Mutations in a nanobody designed against a DUF2141 domain-containing protein

A loop arginine, offering both a positive charge and a long aliphatic stem, stood out at the binding site of the target, a DUF2141 domain-containing protein from Burkholderiales genera incertae sedis. All structures and binding effects described here were computed, not measured.

Target sequence: MNPGLTLRTLAPTLLLLSFGHVVQAQVCAQVEVQGLTIGQGMLMIASYADEASFRKSPVATLKVEPTTETLQVQVCGFTGRAAAFTIYQDLNGNGTLDTNPFGVPIEPWGASGKPSALAPPTWGTTQVPLDGSTVVVKLIK

Starting nanobody (VHH) sequence: EVQLVESGGGVVQPGGSLRLSCVASRIDIDMHSMAWYRQTPGNQRDWLATINFLGFLKYADSVKGRFTVSRDNAKNTVYLQMNSLRPEDTALYYCRDNNRGYWGQGTLVTVSS

Computed backbone of the complex, before any changes:
């Protein structure tokens, strides 16, 4: 073993930190989706970075196989301090959220934060902090 | 009475762009799935794009990559951005409220060859 290598390796690590001013770190969220119907269709996830984009222009969309009733999904691409997540389970694989004639979803859907089954998600009710804690989103059936 | 009013149609050269708008009145589209269709003479209406109330998008293969659907719920409005237009995109374009089955009167798009 060479004791001089451990001291010199610490110095290069500090130099790598000096390049942080040109690197835009993207923030990731850990999203725990609950209430999936195993093996049916696909889980669809949309994420939003701000109120102006909410339910208009997602930062990312994901399509995930529902292999368990509770699923952990990482969503990246955020540069701010808050995000919102909307989800549904596309049971018939048509790529759309099916609704009845009154606009009520007939496929399971959910949103982060404090959603209501009787009202559309708003940024205010859906946003959550990007603080490293797991974001729980429950499907409403 | 409920109305969906499309606008933004017109005459454009091939390769050009148009942005269509669909403004709803006397109905709130916030919780609704909204779609765009087009129709040529003698044919049924063809589905082009859908945006659901959660913000998920879907496109017909014929327009994917060229057309973008979007919404602004604060303005009760749905948009269709059409890029790289071709003569075969010439049609009457309709907005639809999928939840209630309402249709607009349409806006004509002509792409000259």
């Amino acid at each position: 073993m060479n004791p001089g290598l451990t001291l010199r390796t610490l110095a290069p690590t500090l130099l790598l930190l000096s390049f942080g001013h040109v690197v835009q770190a993207q923030v990731c969220a850990q999203v725990e989706v609950q209430g999936l119907t195993i093996g049916q269709g696909m889980l669809m996830i949309a994420s939003y970075a701000d109120e102006a984009s909410f339910r208009k222009s997602p930062v990312a969309t994901l399509k995930v196989e529902p292999t368990t009733e509770t699923l952990q999904v990482q969503v990246c691409g955020f540069t701010g301090r808050a995000a919102a997540f909307t989800i549904y389970q596309d049971l018939n694989g048509n790529g759309t959220l099916d609704t009845n004639p009154f606009g009520v979803p007939i496929e399971p859907w959910g949103a982060s934060g404090k959603p209501s089954a009787l009202a559309p998600p708003t940024w205010g009710t859906t946003q959550v902090p990007l603080d490293g804690s797991t974001v729980v989103v429950k499907l409403i059936k | 009475e409920v109305q969906l009013v499309e606008s933004g149609g017109g005459v454009v050269q091939p390769g050009g762009s148009l942005r269509l708008s669909c403004v709803a009145s006397r109905i709130d589209i916030d919780m609704h799935s909204m779609a765009w269709y087009r129709q040529t003479p003698g044919n049924q209406r063809d589905w082009l794009a859908t945006i659901n109330f959660l913000g998920f998008l879907k496109y017909a293969d014929s327009v994917k990559g060229r057309f973008t659907v979007s919404r602004d719920n604060a303005k009760n409005t749905v948009y269709l951005q059409m890029n790289s237009l071709r003569p075969e995109d010439t049609a009457l374009y309709y907005c639809r409220d999928n939840n209630r089955g309402y249709w607009g009167q349409g806006t004509l798009v002509t792409v000259s060859s």

Residues were numbered sequentially along each chain, without an antibody numbering scheme. That arginine, target R55, initially formed a salt bridge with binder D30 in CDR1. The binder's CDR2 lay against the target's strands and neighbouring loops, and CDR3 reached the loop carrying target T99. Each candidate was built on and compared with the reference, the best design up to that point.

(1) L54E likely weakened engagement with the target. In CDR2, binder L54 had packed against target T86, Y88, L97, W109 and P121, with backbone hydrogen bonds to Y48 and T86. The glutamate variant could not be placed reliably, plausibly because a charge is costly to bury in such nonpolar surroundings.

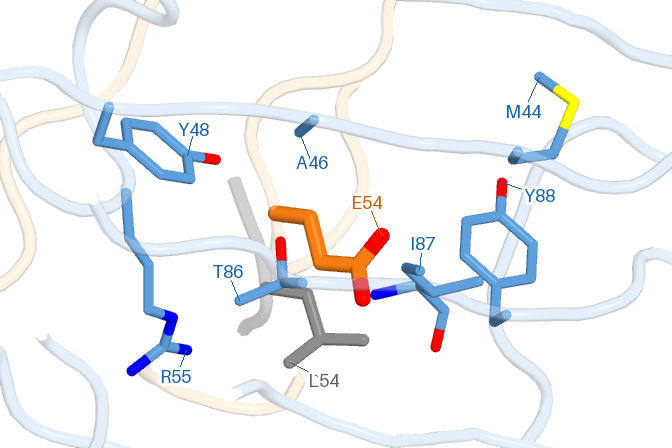
L54E near target Y48, T86 and Y88, with the old side chain gray, the new one orange and target residues blue. Dashes in these pictures mark polar contacts in a single prediction; a bond that most other predictions lack is treated as absent in the text.

(2) The N52E variant was predicted to bind about as well as the reference. This CDR2 position exchanged packing on target L97 for packing on T96. Binder F53 and CDR3 gained contacts while binder L54 and K58 lost some, so the changes may have cancelled. The mutation was not kept.

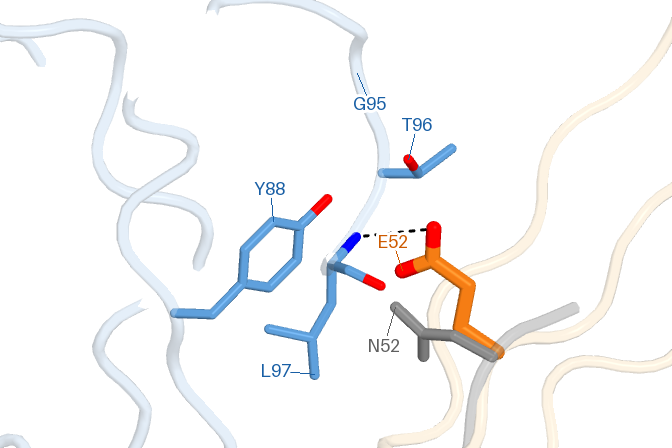
N52E beside target Y88, T96 and L97.

(3) N99V left the modelled binder about as sticky as before. In CDR3, the asparagine had hydrogen-bonded to target T99 and rested on G103. Valine gave up the bond but added packing on target P101, apparently an even trade, and was not retained.

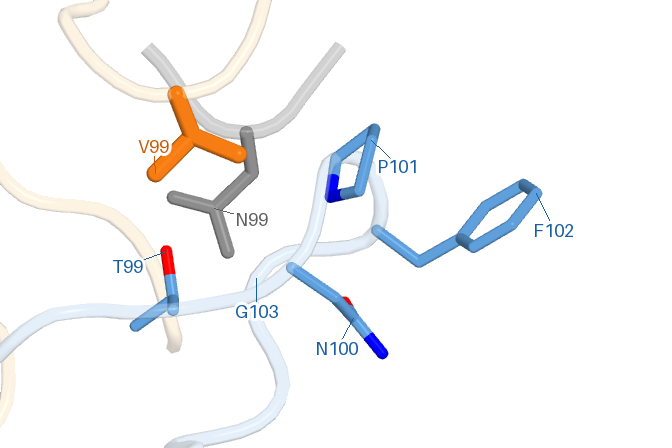
N99V beside target T99, P101 and G103.

(4) The computed verdict on L54R was destabilizing for binding. No dependable arrangement replaced the leucine's packing among target Y88, L97 and W109. Since both charges had now failed here, the pocket seemed to prefer a nonpolar occupant.

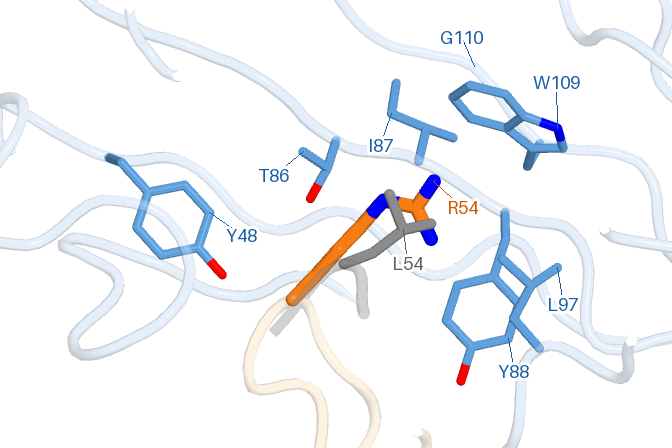
L54R among target Y88, L97 and W109.

(5) With G55S, predicted binding stayed flat. The CDR2 glycine had only grazed target Y48, R55 and P58, whereas serine packed on R55 and hydrogen-bonded to its backbone. Binder L54 meanwhile lost its bond to target T86 and its contact with P121, perhaps offsetting the gain. The reference was unchanged.

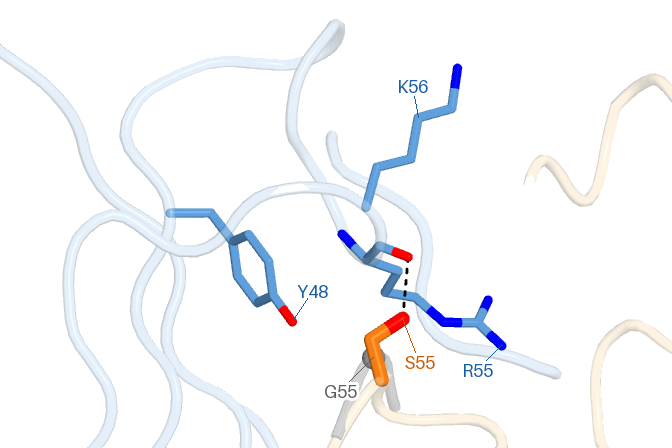
G55S near target Y48, R55 and K56.

(6) Engagement likely faded with F56N. The CDR2 phenylalanine had covered a strand surface formed by target M44, I45, A46, T86 and Y88. Asparagine yielded no convincing complex, consistent with a small amide being poor cover for a broad hydrophobic patch.

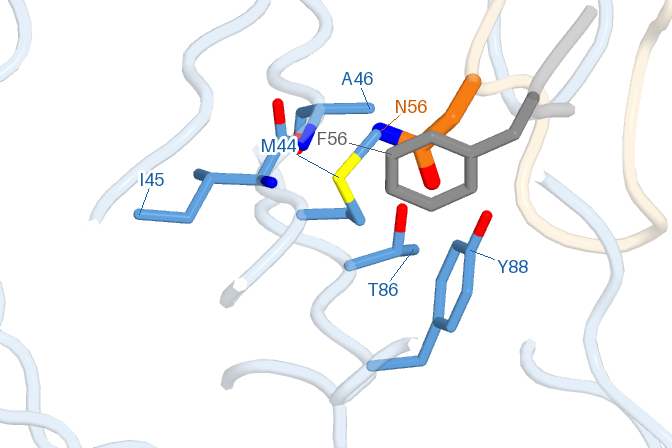
F56N over target M44, I45, A46 and Y88.

(7) The F56L variant was a weaker predicted binder than the reference. Leucine preserved nonpolar character opposite target M44, A46 and Y88, yet its placement was also uncertain. The patch probably needed the area or flatness of an aromatic ring as well.

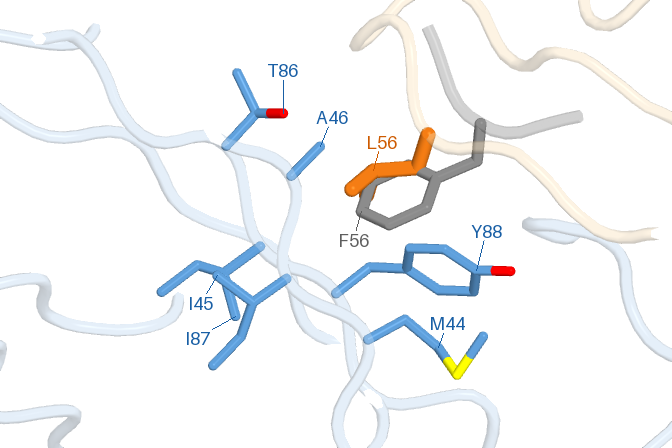
F56L over target M44, A46, T86 and Y88.

(8) F53I/F56R rendered the binder less sticky in the model, and its position on the target was unresolved. In CDR2, binder F53 had packed on target L97, P105, W109 and P121, with a backbone hydrogen bond to R55. Losing the ring of binder F56 could have sufficed, given the earlier results, but neither mutation was tested alone.

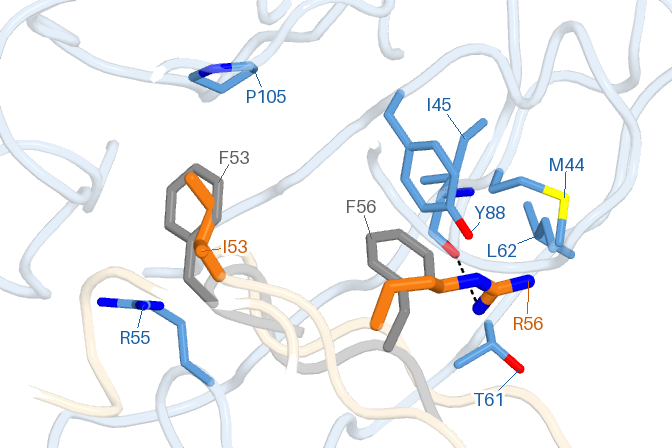
F53I/F56R with target M44, R55, Y88 and P105.

(9) L54F was computed to destabilize binding. Phenylalanine retained the hydrophobicity of the leucine lying against target L97, W109 and P121, but gave no trustworthy pose. The larger ring may not have fitted with CDR2 as it then stood.

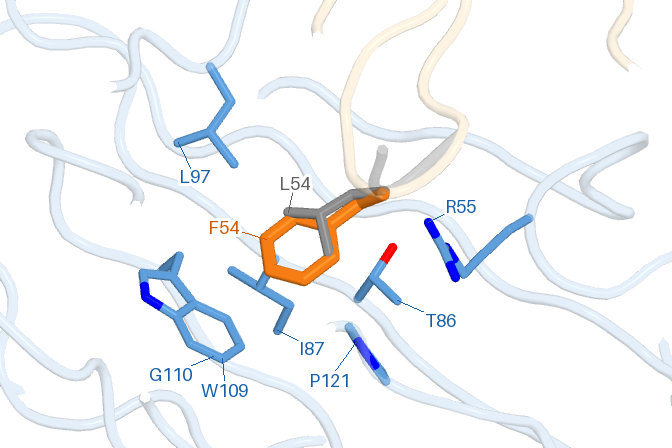
L54F near target T86, L97, W109 and P121.

(10) With N52D/G55T, predicted binding went up, and this candidate became the reference. Where the asparagine had packed on target L97, binder D52 hydrogen-bonded to that residue's backbone and packed on T96. Unlike the glycine, binder T55 hydrogen-bonded to target Y48 and packed on R55 and K56. Binder M31, F53 and N99 gained contacts, while L54 lost its bond to target T86 and its packing on P121. The short polar side chains plausibly anchored CDR2, although their contributions could not be separated.

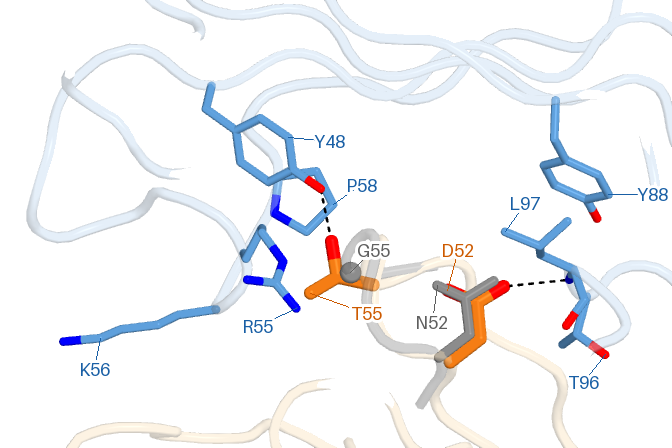
N52D/G55T with target Y48, R55, K56, T96 and L97.

(11) D52L likely weakened engagement sharply. The aspartate had packed on target T96 and bonded to the L97 backbone, whereas the leucine variant found no reliable fit. Leucine is similarly branched but its side chain cannot hydrogen-bond, suggesting that polarity mattered here.

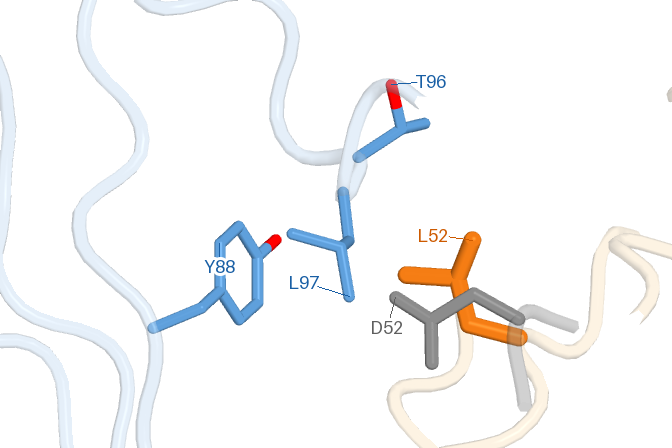
D52L beside target Y88, T96 and L97.

(12) The F53M variant was a stronger predicted binder and became the reference. Methionine kept the backbone hydrogen bond to target R55 and the packing on L97, but dropped the ring's contacts with T99 and P105. The contacts alone did not explain the gain; a flexible side chain may have eased crowding.

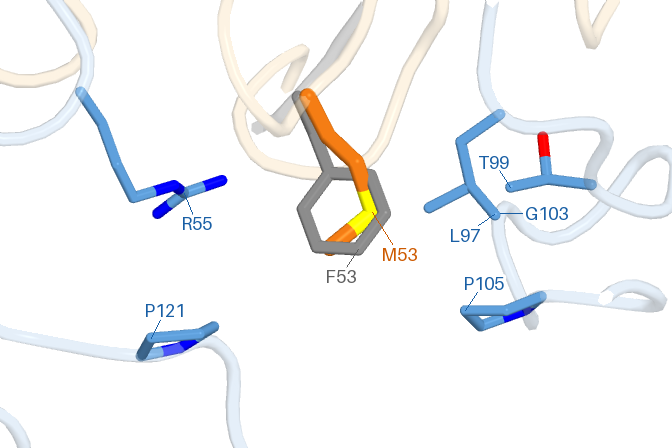
F53M among target R55, L97, T99 and P105.

(13) L54F, now on the N52D/F53M/G55T background, made the modelled binder stickier and was carried forward. The ring kept the leucine's packing on target T86, Y88 and L97 and the backbone bond to Y48, and also reached R55, W109 and P121. Binder D52 gained a hydrogen bond to target Y88. The same mutation had lowered predicted binding in candidate 9, so the altered neighbours presumably let the ring fit, perhaps through the slimmer M53.

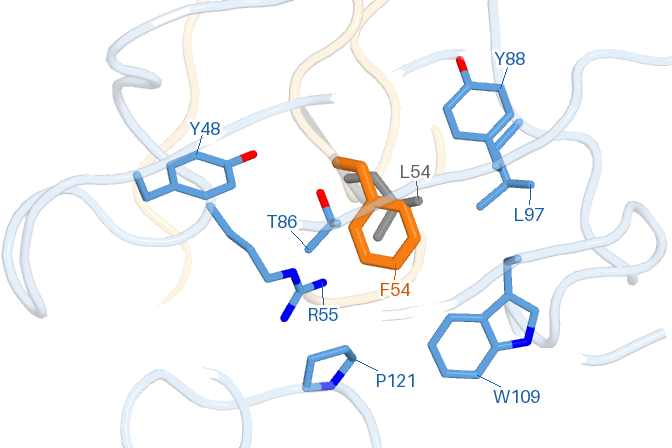
L54F among target R55, Y88, L97, W109 and P121.

(14) M31Y/N99S was computed to be strongly destabilizing for binding. In CDR1, the methionine had packed on target G103 and P120. Tyrosine kept P120, left G103, packed on R55, and hydrogen-bonded to R55 and the P121 backbone. Binder S99 retained the bond to target T99 but lost the asparagine's bond to the N100 backbone and its packing on P101. Binder K58 also lost contact with target T96. The new bonds evidently did not compensate, possibly because the hold on the target's T99 loop had loosened.

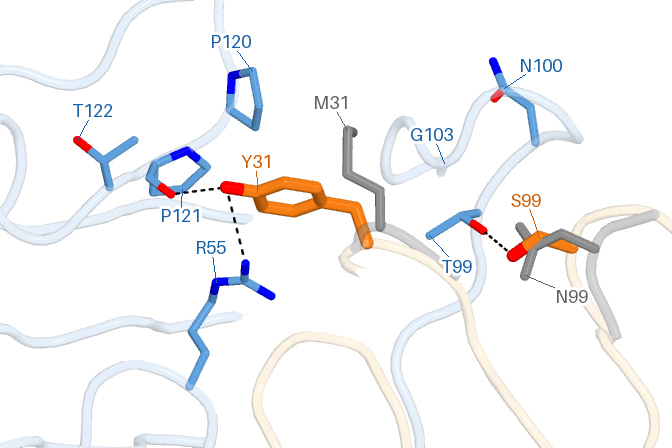
M31Y/N99S with target R55, T99, N100, P120 and P121.

(15) With F54D, predicted binding fell steeply. The ring had filled the space among target Y88, L97, W109 and P121, and the aspartate variant could not be docked with confidence. As with glutamate, burying a carboxylate was probably unfavourable, even with target R55 nearby.

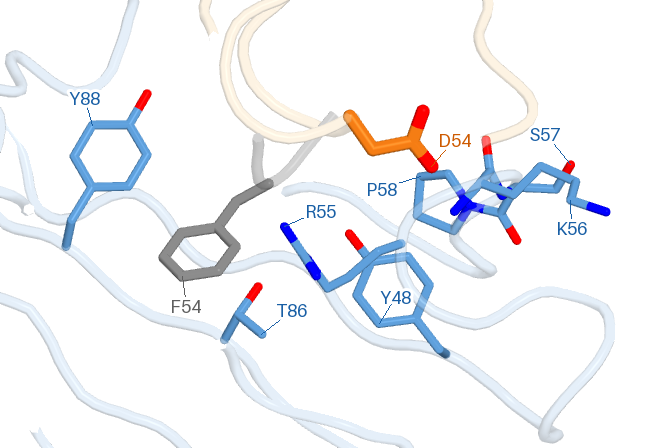
F54D near target Y48, R55 and Y88, with the variant laid onto the earlier design's pose.

(16) Engagement likely dropped markedly with F54G, for which no credible complex emerged. Glycine added no charge but removed the side chain that had packed on target Y88, L97 and W109. This suggested that the pocket needed filling, although added loop flexibility could also have contributed.

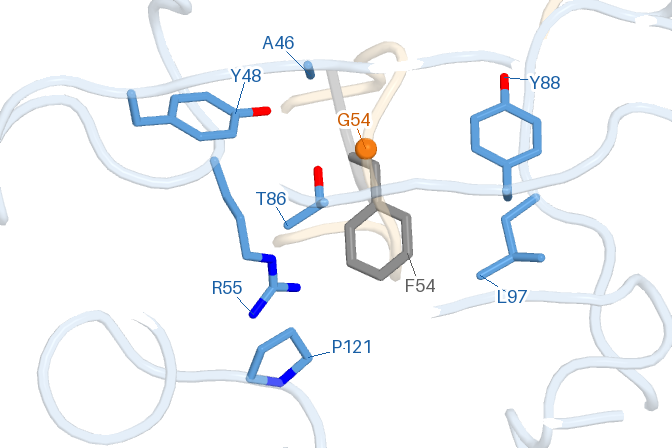
F54G near target Y48, Y88, L97 and P121.

(17) The M31Y variant was a weaker predicted binder than the reference. Tyrosine kept the packing on target P120 and exchanged G103 for R55, without the hydrogen bonds seen in candidate 14. The rigid ring may have suited this spot less well than methionine. The loss was smaller than for M31Y/N99S, implying that N99S had added to the damage in that pair.

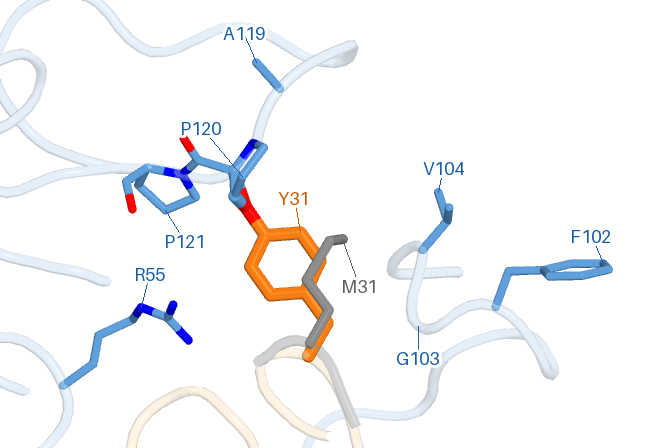
M31Y near target R55, G103 and P120.

(18) D52S rendered the modelled binder far less sticky and left its placement in doubt. The aspartate had packed on target T96 and hydrogen-bonded to Y88 and the L97 backbone. Serine, though polar, was probably too short to bridge these partners.

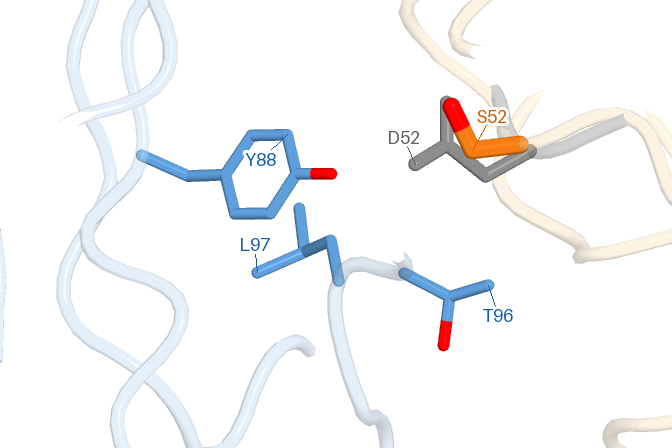
D52S beside target Y88, T96 and L97.

The best design overall was candidate 13, carrying N52D/F53M/L54F/G55T, all in CDR2. Its predicted binding was far better than that of the starting nanobody, and its interface was modelled with moderate confidence.

Final sequence: EVQLVESGGGVVQPGGSLRLSCVASRIDIDMHSMAWYRQTPGNQRDWLATIDMFTFLKYADSVKGRFTVSRDNAKNTVYLQMNSLRPEDTALYYCRDNNRGYWGQGTLVTVSS

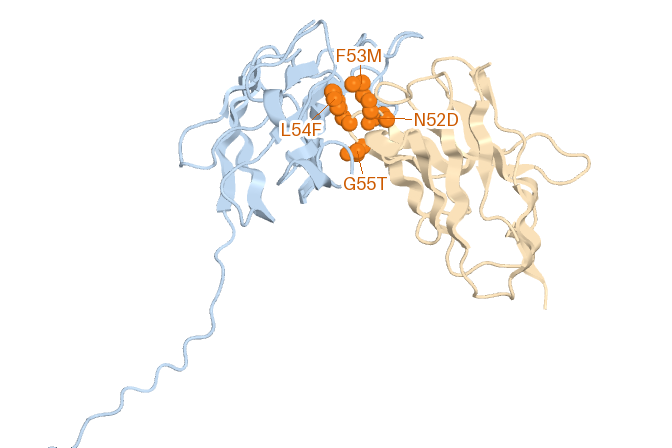
The whole final complex, with the target pale blue, the binder pale orange and side chains that differ from the start as orange spheres.

For this target, the predictions favoured a hydrophobic CDR2 core flanked by short hydrogen-bonding side chains. Binder position 56 needed its phenylalanine over target M44, I45, A46 and Y88. Position 54 needed a large nonpolar group against target Y88, L97 and W109, with phenylalanine preferred only once its neighbours had changed, including methionine at 53. Aspartate at 52 linked target Y88 to the L97 backbone, and threonine at 55, introduced with it, bonded to target Y48.

At the periphery, methionine was preferred at binder position 31, and N99 held the target's T99 loop, although valine had been tolerated there early on. The untested binder residues D30 and D72 formed salt bridges with target R55 and K56, respectively. The predictions argued against charge or glycine at binder position 54, smaller side chains at 56, leucine or serine at 52, and tyrosine at 31, especially alongside serine at 99.